# Side-chain replacements in a minibinder against a bacterial MOSC domain protein

The surface covered by the binder consisted mostly of loops, with a few strand residues alongside. It belonged to a bacterial MOSC domain-containing protein and presented aliphatic side chains, glycines, prolines, small polar residues and several positive charges. The binder had 63 residues and met this surface with two helices and the loop between them.

Target sequence: MSEQLVGKVLAIALRDADKTVMHEVADATAIENGGLVGDPPSSPDRGVTLLASGQWKLVTDQLGANLPWWTRRANVLVEADSLAHLIGRRVQIGNVELLVIAETKPCGLMDKLHNGLRAALAPDVRAGVYGRVVKAGSFRIGDAVTLV

Starting binder sequence: MDEEELISLAIAYFREALRRALNGIDGEDEPLTPAQRRKYIRWSRRRIRELLAERRAVRRAAQ

The two are predicted to dock like this:
Amino acid sequence: MSEQLVGKVLAIALRDADKTVMHEVADATAIENGGLVGDPPSSPDRGVTLLASGQWKLVTDQLGANLPWWTRRANVLVEADSLAHLIGRRVQIGNVELLVIAETKPCGLMDKLHNGLRAALAPDVRAGVYGRVVKAGSFRIGDAVTLV
Amino acid sequence: MDEEELISLAIAYFREALRRALNGIDGEDEPLTPAQRRKYIRWSRRRIRELLAERRAVRRAAQ
């Protein structure tokens, strides 16, 4: 098993019915081939979405805006400079294992939330990555994110 | 959380996934293509069937 540290969980969020907000939680449970309990279901490959804190800082600096990290509508904020190198790899977060599939491409909703947000998210995998839950379990704020 | 609780949460999750797929939308309420819709309905139904069987087995083992 690889022990390469990627970062740690800084925050966790679940989507609300109102697309303009998310709510933060201290811990989460991931469903194998699904997503997080309490989050609206998505395709199996897009079970959990991760955002790098370093990339979000670059986005907010570029926009000159003080936006909460969940404005990106990602599930997990990871203390890291980038998550691009995770694509195609398995990562462990607490008791959960993800197969990271691809970049979570930003959509038109981003500009409705803040003018210019979609363009700011476009380069360098800033928008984050998504993964398939291959091993169900729980995780919490402070858990290490490691390459398997 | 015990194994039966996790299975029950998974069943509820995939029942909601099935409901959304039948309505032609993904988790972000974005339209599915017809091919995606067929795939997600089929996938969700299979997962629910498998999880229901797994839960029955877990319940029998606990008796």

All structures and binding outcomes described here came from computation, and none was measured experimentally. Each design was made from, and compared with, the best design up to that point, called the reference. The starting binder was the first reference.

## The first helix and the connecting loop

Replacing F with L at binder position 14 was predicted to impair binding severely. In the reference, F14 projected from the first helix and lay against target I31, N33 and G34. With leucine, the binder could not be placed reliably, so its contacts were unknown. Leucine is also hydrophobic, which suggested that the site favored the breadth and flatness of an aromatic ring.

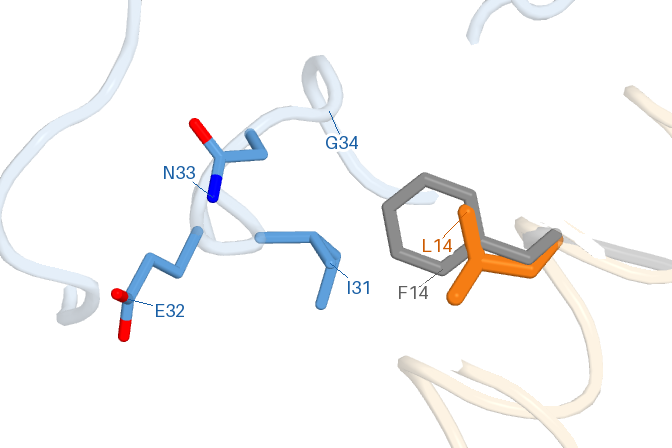
F to L at position 14, with the old side chain in gray, the new one in orange, and target I31, E32, N33 and G34 in blue. The close-ups each come from a single predicted structure, whose polar contacts are dashed; a bond that most other predictions lack is treated as absent in the text.

The design with F to N at position 14 also ranked far worse than the reference. Asparagine only grazed target I31 and gave up the packing on N33 and G34, while binder M1 gained a contact with target T29. A short, polar amide probably could not cover the surface that the ring had buried.

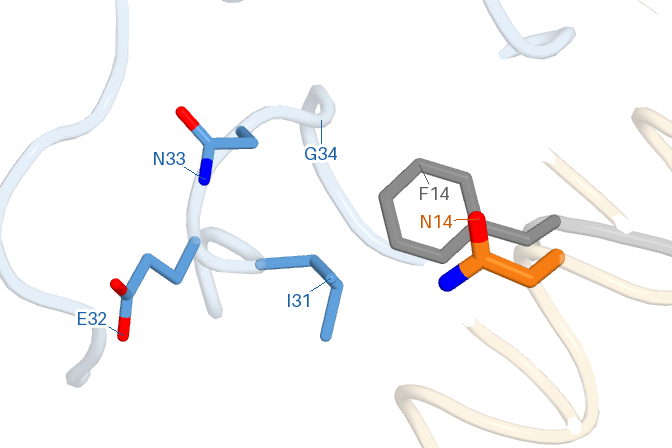
F to N at position 14, beside target I31, E32, N33 and G34.

With R to E at position 20, the design scored below the reference. R20, further along the first helix, had rested on target P41, whereas glutamate made only marginal contact with P40 and P41. The shorter side chain may have offered too little nonpolar surface to the proline, although the reversal of charge could also have mattered.

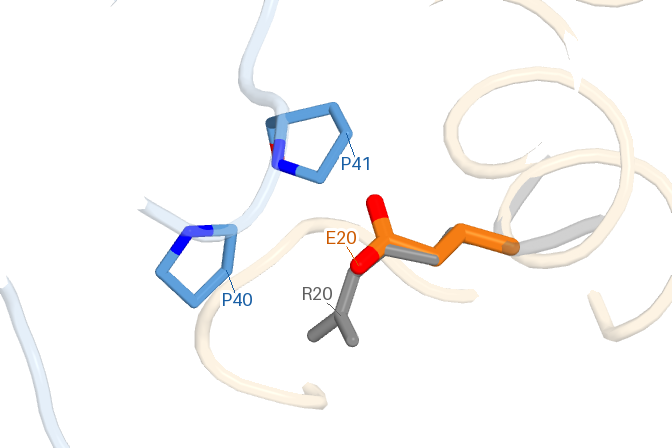
R to E at position 20, near target P40 and P41.

The replacement of E to W at position 28 was expected to give a much weaker binder. From the connecting loop, E28 had formed salt bridges with target R15 and R73, and its backbone had hydrogen-bonded to target K19. No dependable arrangement of the complex emerged with tryptophan. A bulky, neutral ring cannot form salt bridges, and their loss was a likely cause.

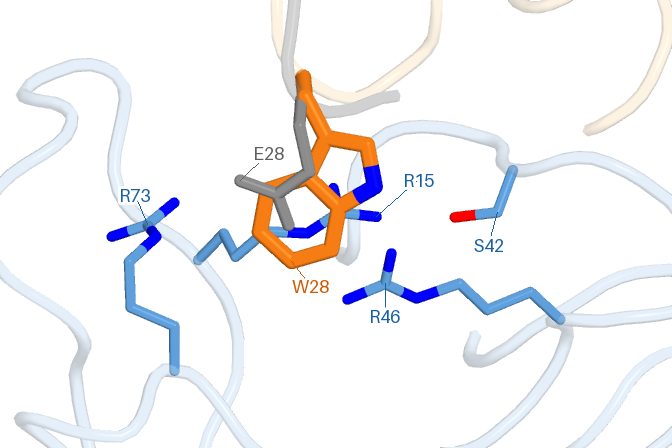
E to W at position 28, shown with target R15, S42, R46 and R73.

A design combining E to R at position 16 with E to S at position 30 ranked far worse. On the first helix, R16 kept the contact that glutamate had made with target P41 and added a hydrogen bond to the backbone of target D39. In the loop, S30 had no lasting contact in place of the salt bridge from E30 to target K19, and the backbone bond from binder E28 to K19 disappeared too. Release of this lysine was a plausible explanation, but the effects of the replacements were not separated.

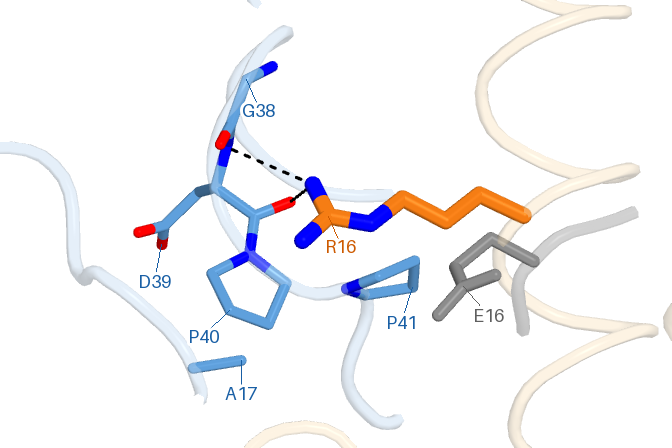
E to R at position 16, with target G38, D39, P40 and P41.

## The first helix and the amino terminus

Together, L to I at position 9 and Y to L at position 13 were predicted to diminish binding sharply. Binder L9 had leaned on target V37. Binder Y13 had nestled among target I31, G34, G35 and P41 while hydrogen-bonding to the backbone of G35 and S42. The new design had no trustworthy modelled position on the target. Leucine lacks both the ring and the hydroxyl of tyrosine, which made position 13 the likelier source of the loss, though isoleucine may have contributed.

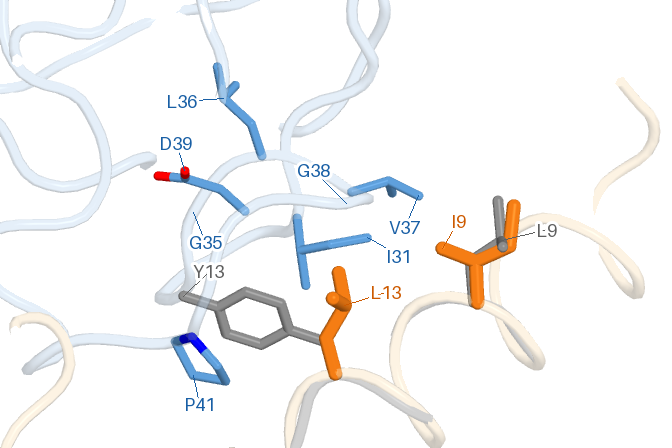
Y to L at position 13 and L to I at position 9, overlaid on the reference pose near target I31, G35, V37 and P41.

The design carrying M to E at position 1 ranked worse than the reference. Neither methionine nor glutamate held a steady contact with the target in this comparison, so the contacts did not explain the result.

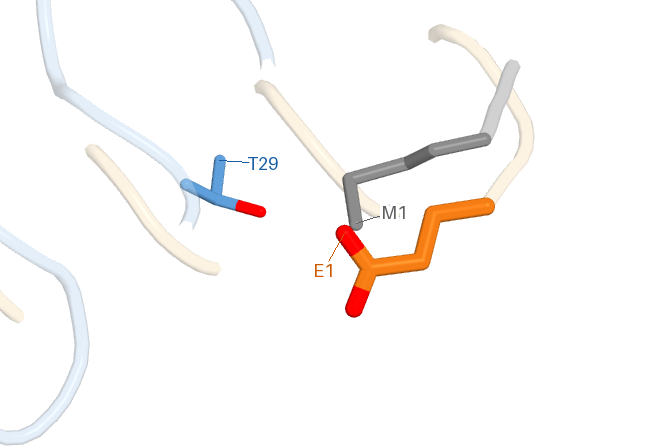
M to E at position 1, shown with target T29.

Changing E to H at position 16 left the ranking essentially unchanged. Histidine lay against target P41 just as glutamate had, suggesting that this contact did not depend on a negative charge. The replacement was not carried forward.

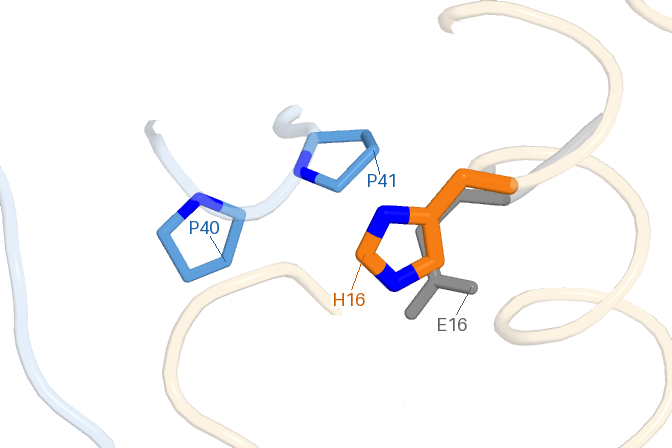
E to H at position 16, beside target P40 and P41.

With Y to M at position 13, the design scored far below the reference. Its placement was too uncertain to show what became of the packing around target I31, G34, G35 and P41. Methionine is flexible and has no hydroxyl to offer the target backbone. Because this replacement was made alone, it supported the inference that losing tyrosine could have accounted for the earlier result at positions 9 and 13.

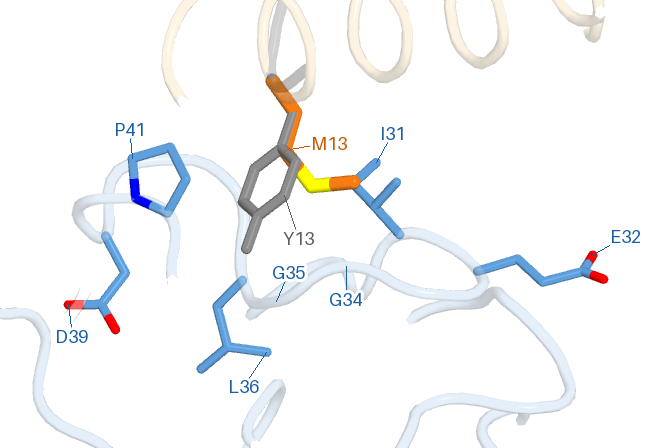
Y to M at position 13, superimposed on the reference pose among target I31, G34, G35 and P41.

## The faces of both helices

The replacement of R to Y at position 47 was predicted to improve binding. On the second helix, R47 had only brushed target E32 and N33. Tyrosine settled against N33 and hydrogen-bonded to target R132, and binder W43, which had contacted target N33 and P44 in the starting design, gained a contact with target S43. The ring probably covered the asparagine better, and removing a positive charge near R132 may also have helped. This design became the reference.

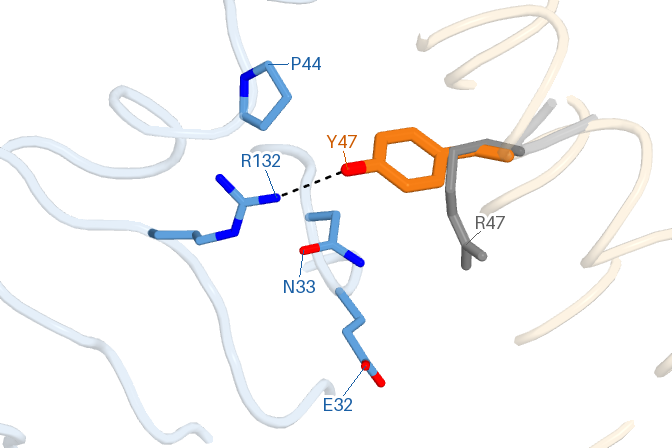
R to Y at position 47, with target E32, N33, P44 and R132.

On that background, A to L at position 10 together with E to L at position 16 ranked far worse. Binder A10 had touched target I31 and binder E16 had touched target P41, but the new complex could not be modelled with confidence. Leucine may have been too large for the space between the helix and I31. Position 16 had tolerated histidine, though that did not establish that it would accept leucine.

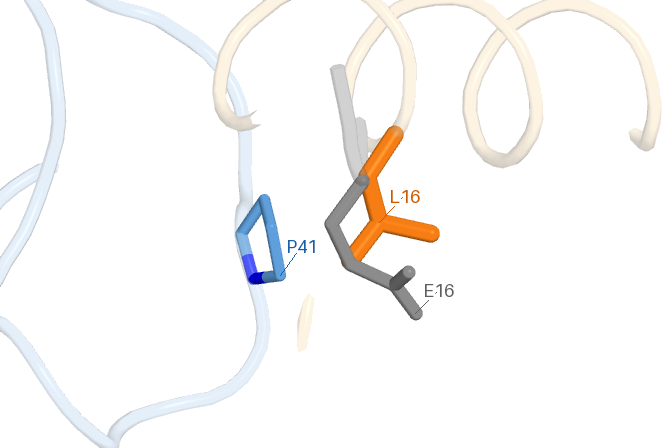
E to L at position 16, next to target P41.

A design with Y to H at position 47 scored about level with the reference. Histidine preserved the packing on target N33 without the hydrogen bond to R132. Elsewhere, binder Y40 gained a contact with target P44, and binder F14 lost its contact with target G34. A ring against N33 therefore appeared more important than the hydrogen bond. Y47 was retained.

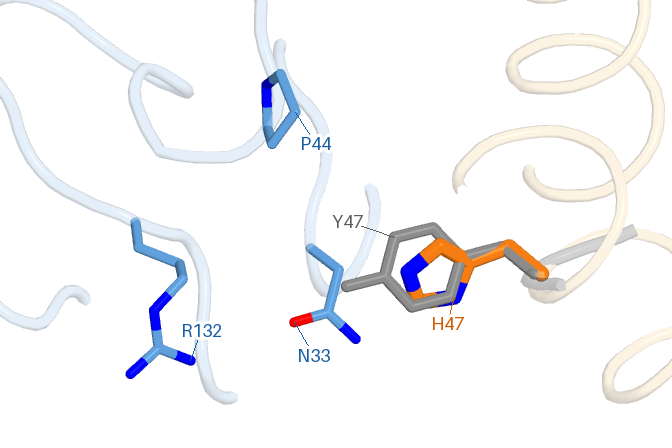
Y to H at position 47, near target N33, P44 and R132.

Replacing F with G at position 14 was expected to weaken binding greatly. Glycine kept none of the ring's contacts with target I31, N33 and G34. The second helix was affected as well: binder W43 lost target S43, and binder Y47 exchanged its hydrogen bond to target R132 for one to the backbone of E32. Taken with the leucine and asparagine designs, this suggested that F14 supplied important packing and perhaps helped to seat both helices.

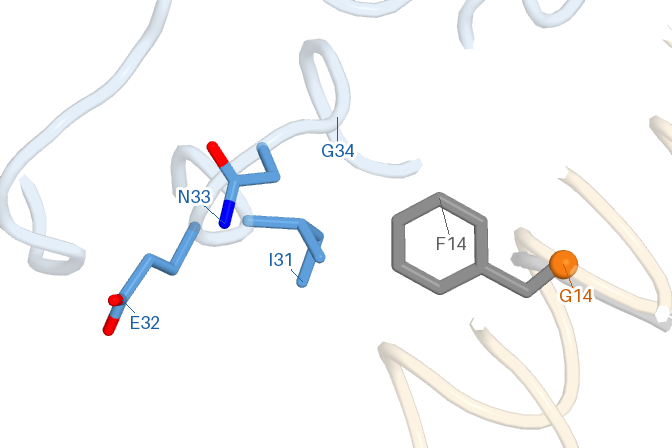
F to G at position 14, shown with target I31, E32, N33 and G34.

The pairing of A to G at position 10 with Y to R at position 40 was predicted to boost binding. Glycine only skimmed target I31, where alanine had packed. On the second helix, Y40 had rested on target S43, whereas arginine made glancing contact with P41, S42 and S43. These lighter contacts did not account for the gain, and neither replacement could be credited alone. Both were carried forward, with Y47, in the new reference.

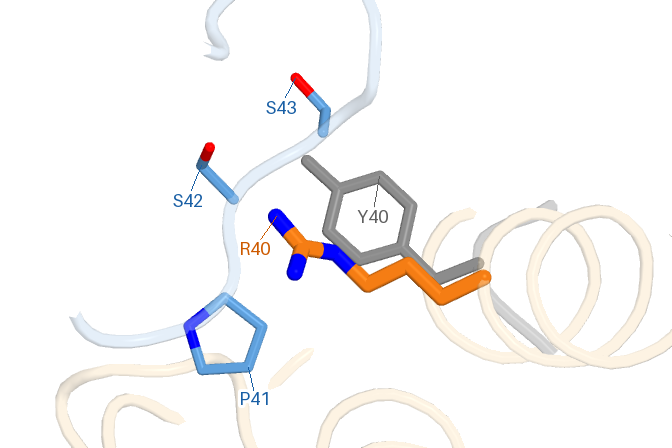
Y to R at position 40, alongside target P41, S42 and S43.

## The first helix along target I31, V37 and P41

With L to Y at position 9, the design ranked worse than this reference. Tyrosine kept leucine's contact with target V37, reached I31 and hydrogen-bonded to the backbone of G38. However, binder F14 lost its contact with I31, and binder L6 took the place of M1 against target T29. The larger ring may have gained its contacts at the expense of more useful packing by F14.

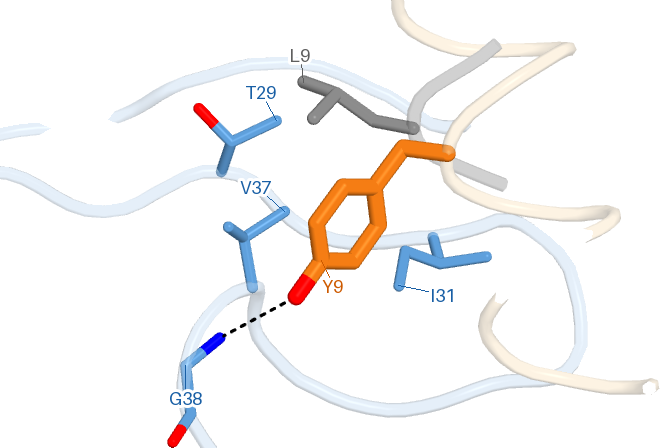
L to Y at position 9, with target T29, I31, V37 and G38.

Combining G to S at position 10 with E to K at position 16 was predicted to impair binding. Serine pressed on target I31 more fully than glycine had, and lysine maintained the contact with target P41, but binder L9 no longer met target V37. Added bulk at position 10 might have shifted the helix, or lysine might have suited the target's basic residues poorly. The design did not distinguish these possibilities, and neither replacement was kept.

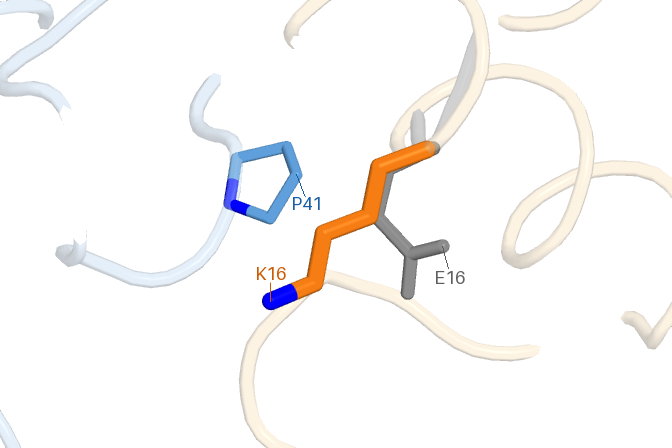
E to K at position 16, beside target P41.

## The interface as a whole

The best design carried A to G at position 10, Y to R at position 40 and R to Y at position 47. It ranked far better than the starting binder, and its interface was predicted with confidence.

Final binder sequence: MDEEELISLGIAYFREALRRALNGIDGEDEPLTPAQRRKRIRWSRRYIRELLAERRAVRRAAQ

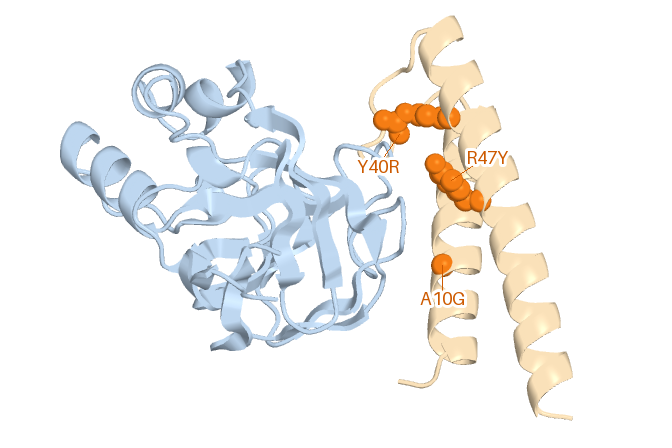
The final complex, with the target in pale blue, the binder in pale orange and the side chains that differ from the start as orange spheres.

The predictions favored an aromatic center on the first helix. Tyrosine at position 13 combined packing on target I31, G34, G35 and P41 with hydrogen bonds to the target backbone, while phenylalanine at position 14 covered I31, N33 and G34. In the loop, they favored glutamate at position 28 for target R15 and R73 and, less certainly, at position 30 for target K19. On the second helix, they favored a ring at position 47 against target N33, with tyrosine and histidine about equal. Binder W43 lay nearby on target S43 and P44 but was never varied.

Around this center, leucine was preferred to tyrosine at position 9 and arginine to glutamate at position 20, while position 16 accepted glutamate or histidine. G10 and R40 were supported only as a pair. The predictions argued against non-aromatic residues at positions 13 and 14, against removing the loop's negative charges, and probably against added bulk at positions 9 and 10 near target I31, even where it created new contacts.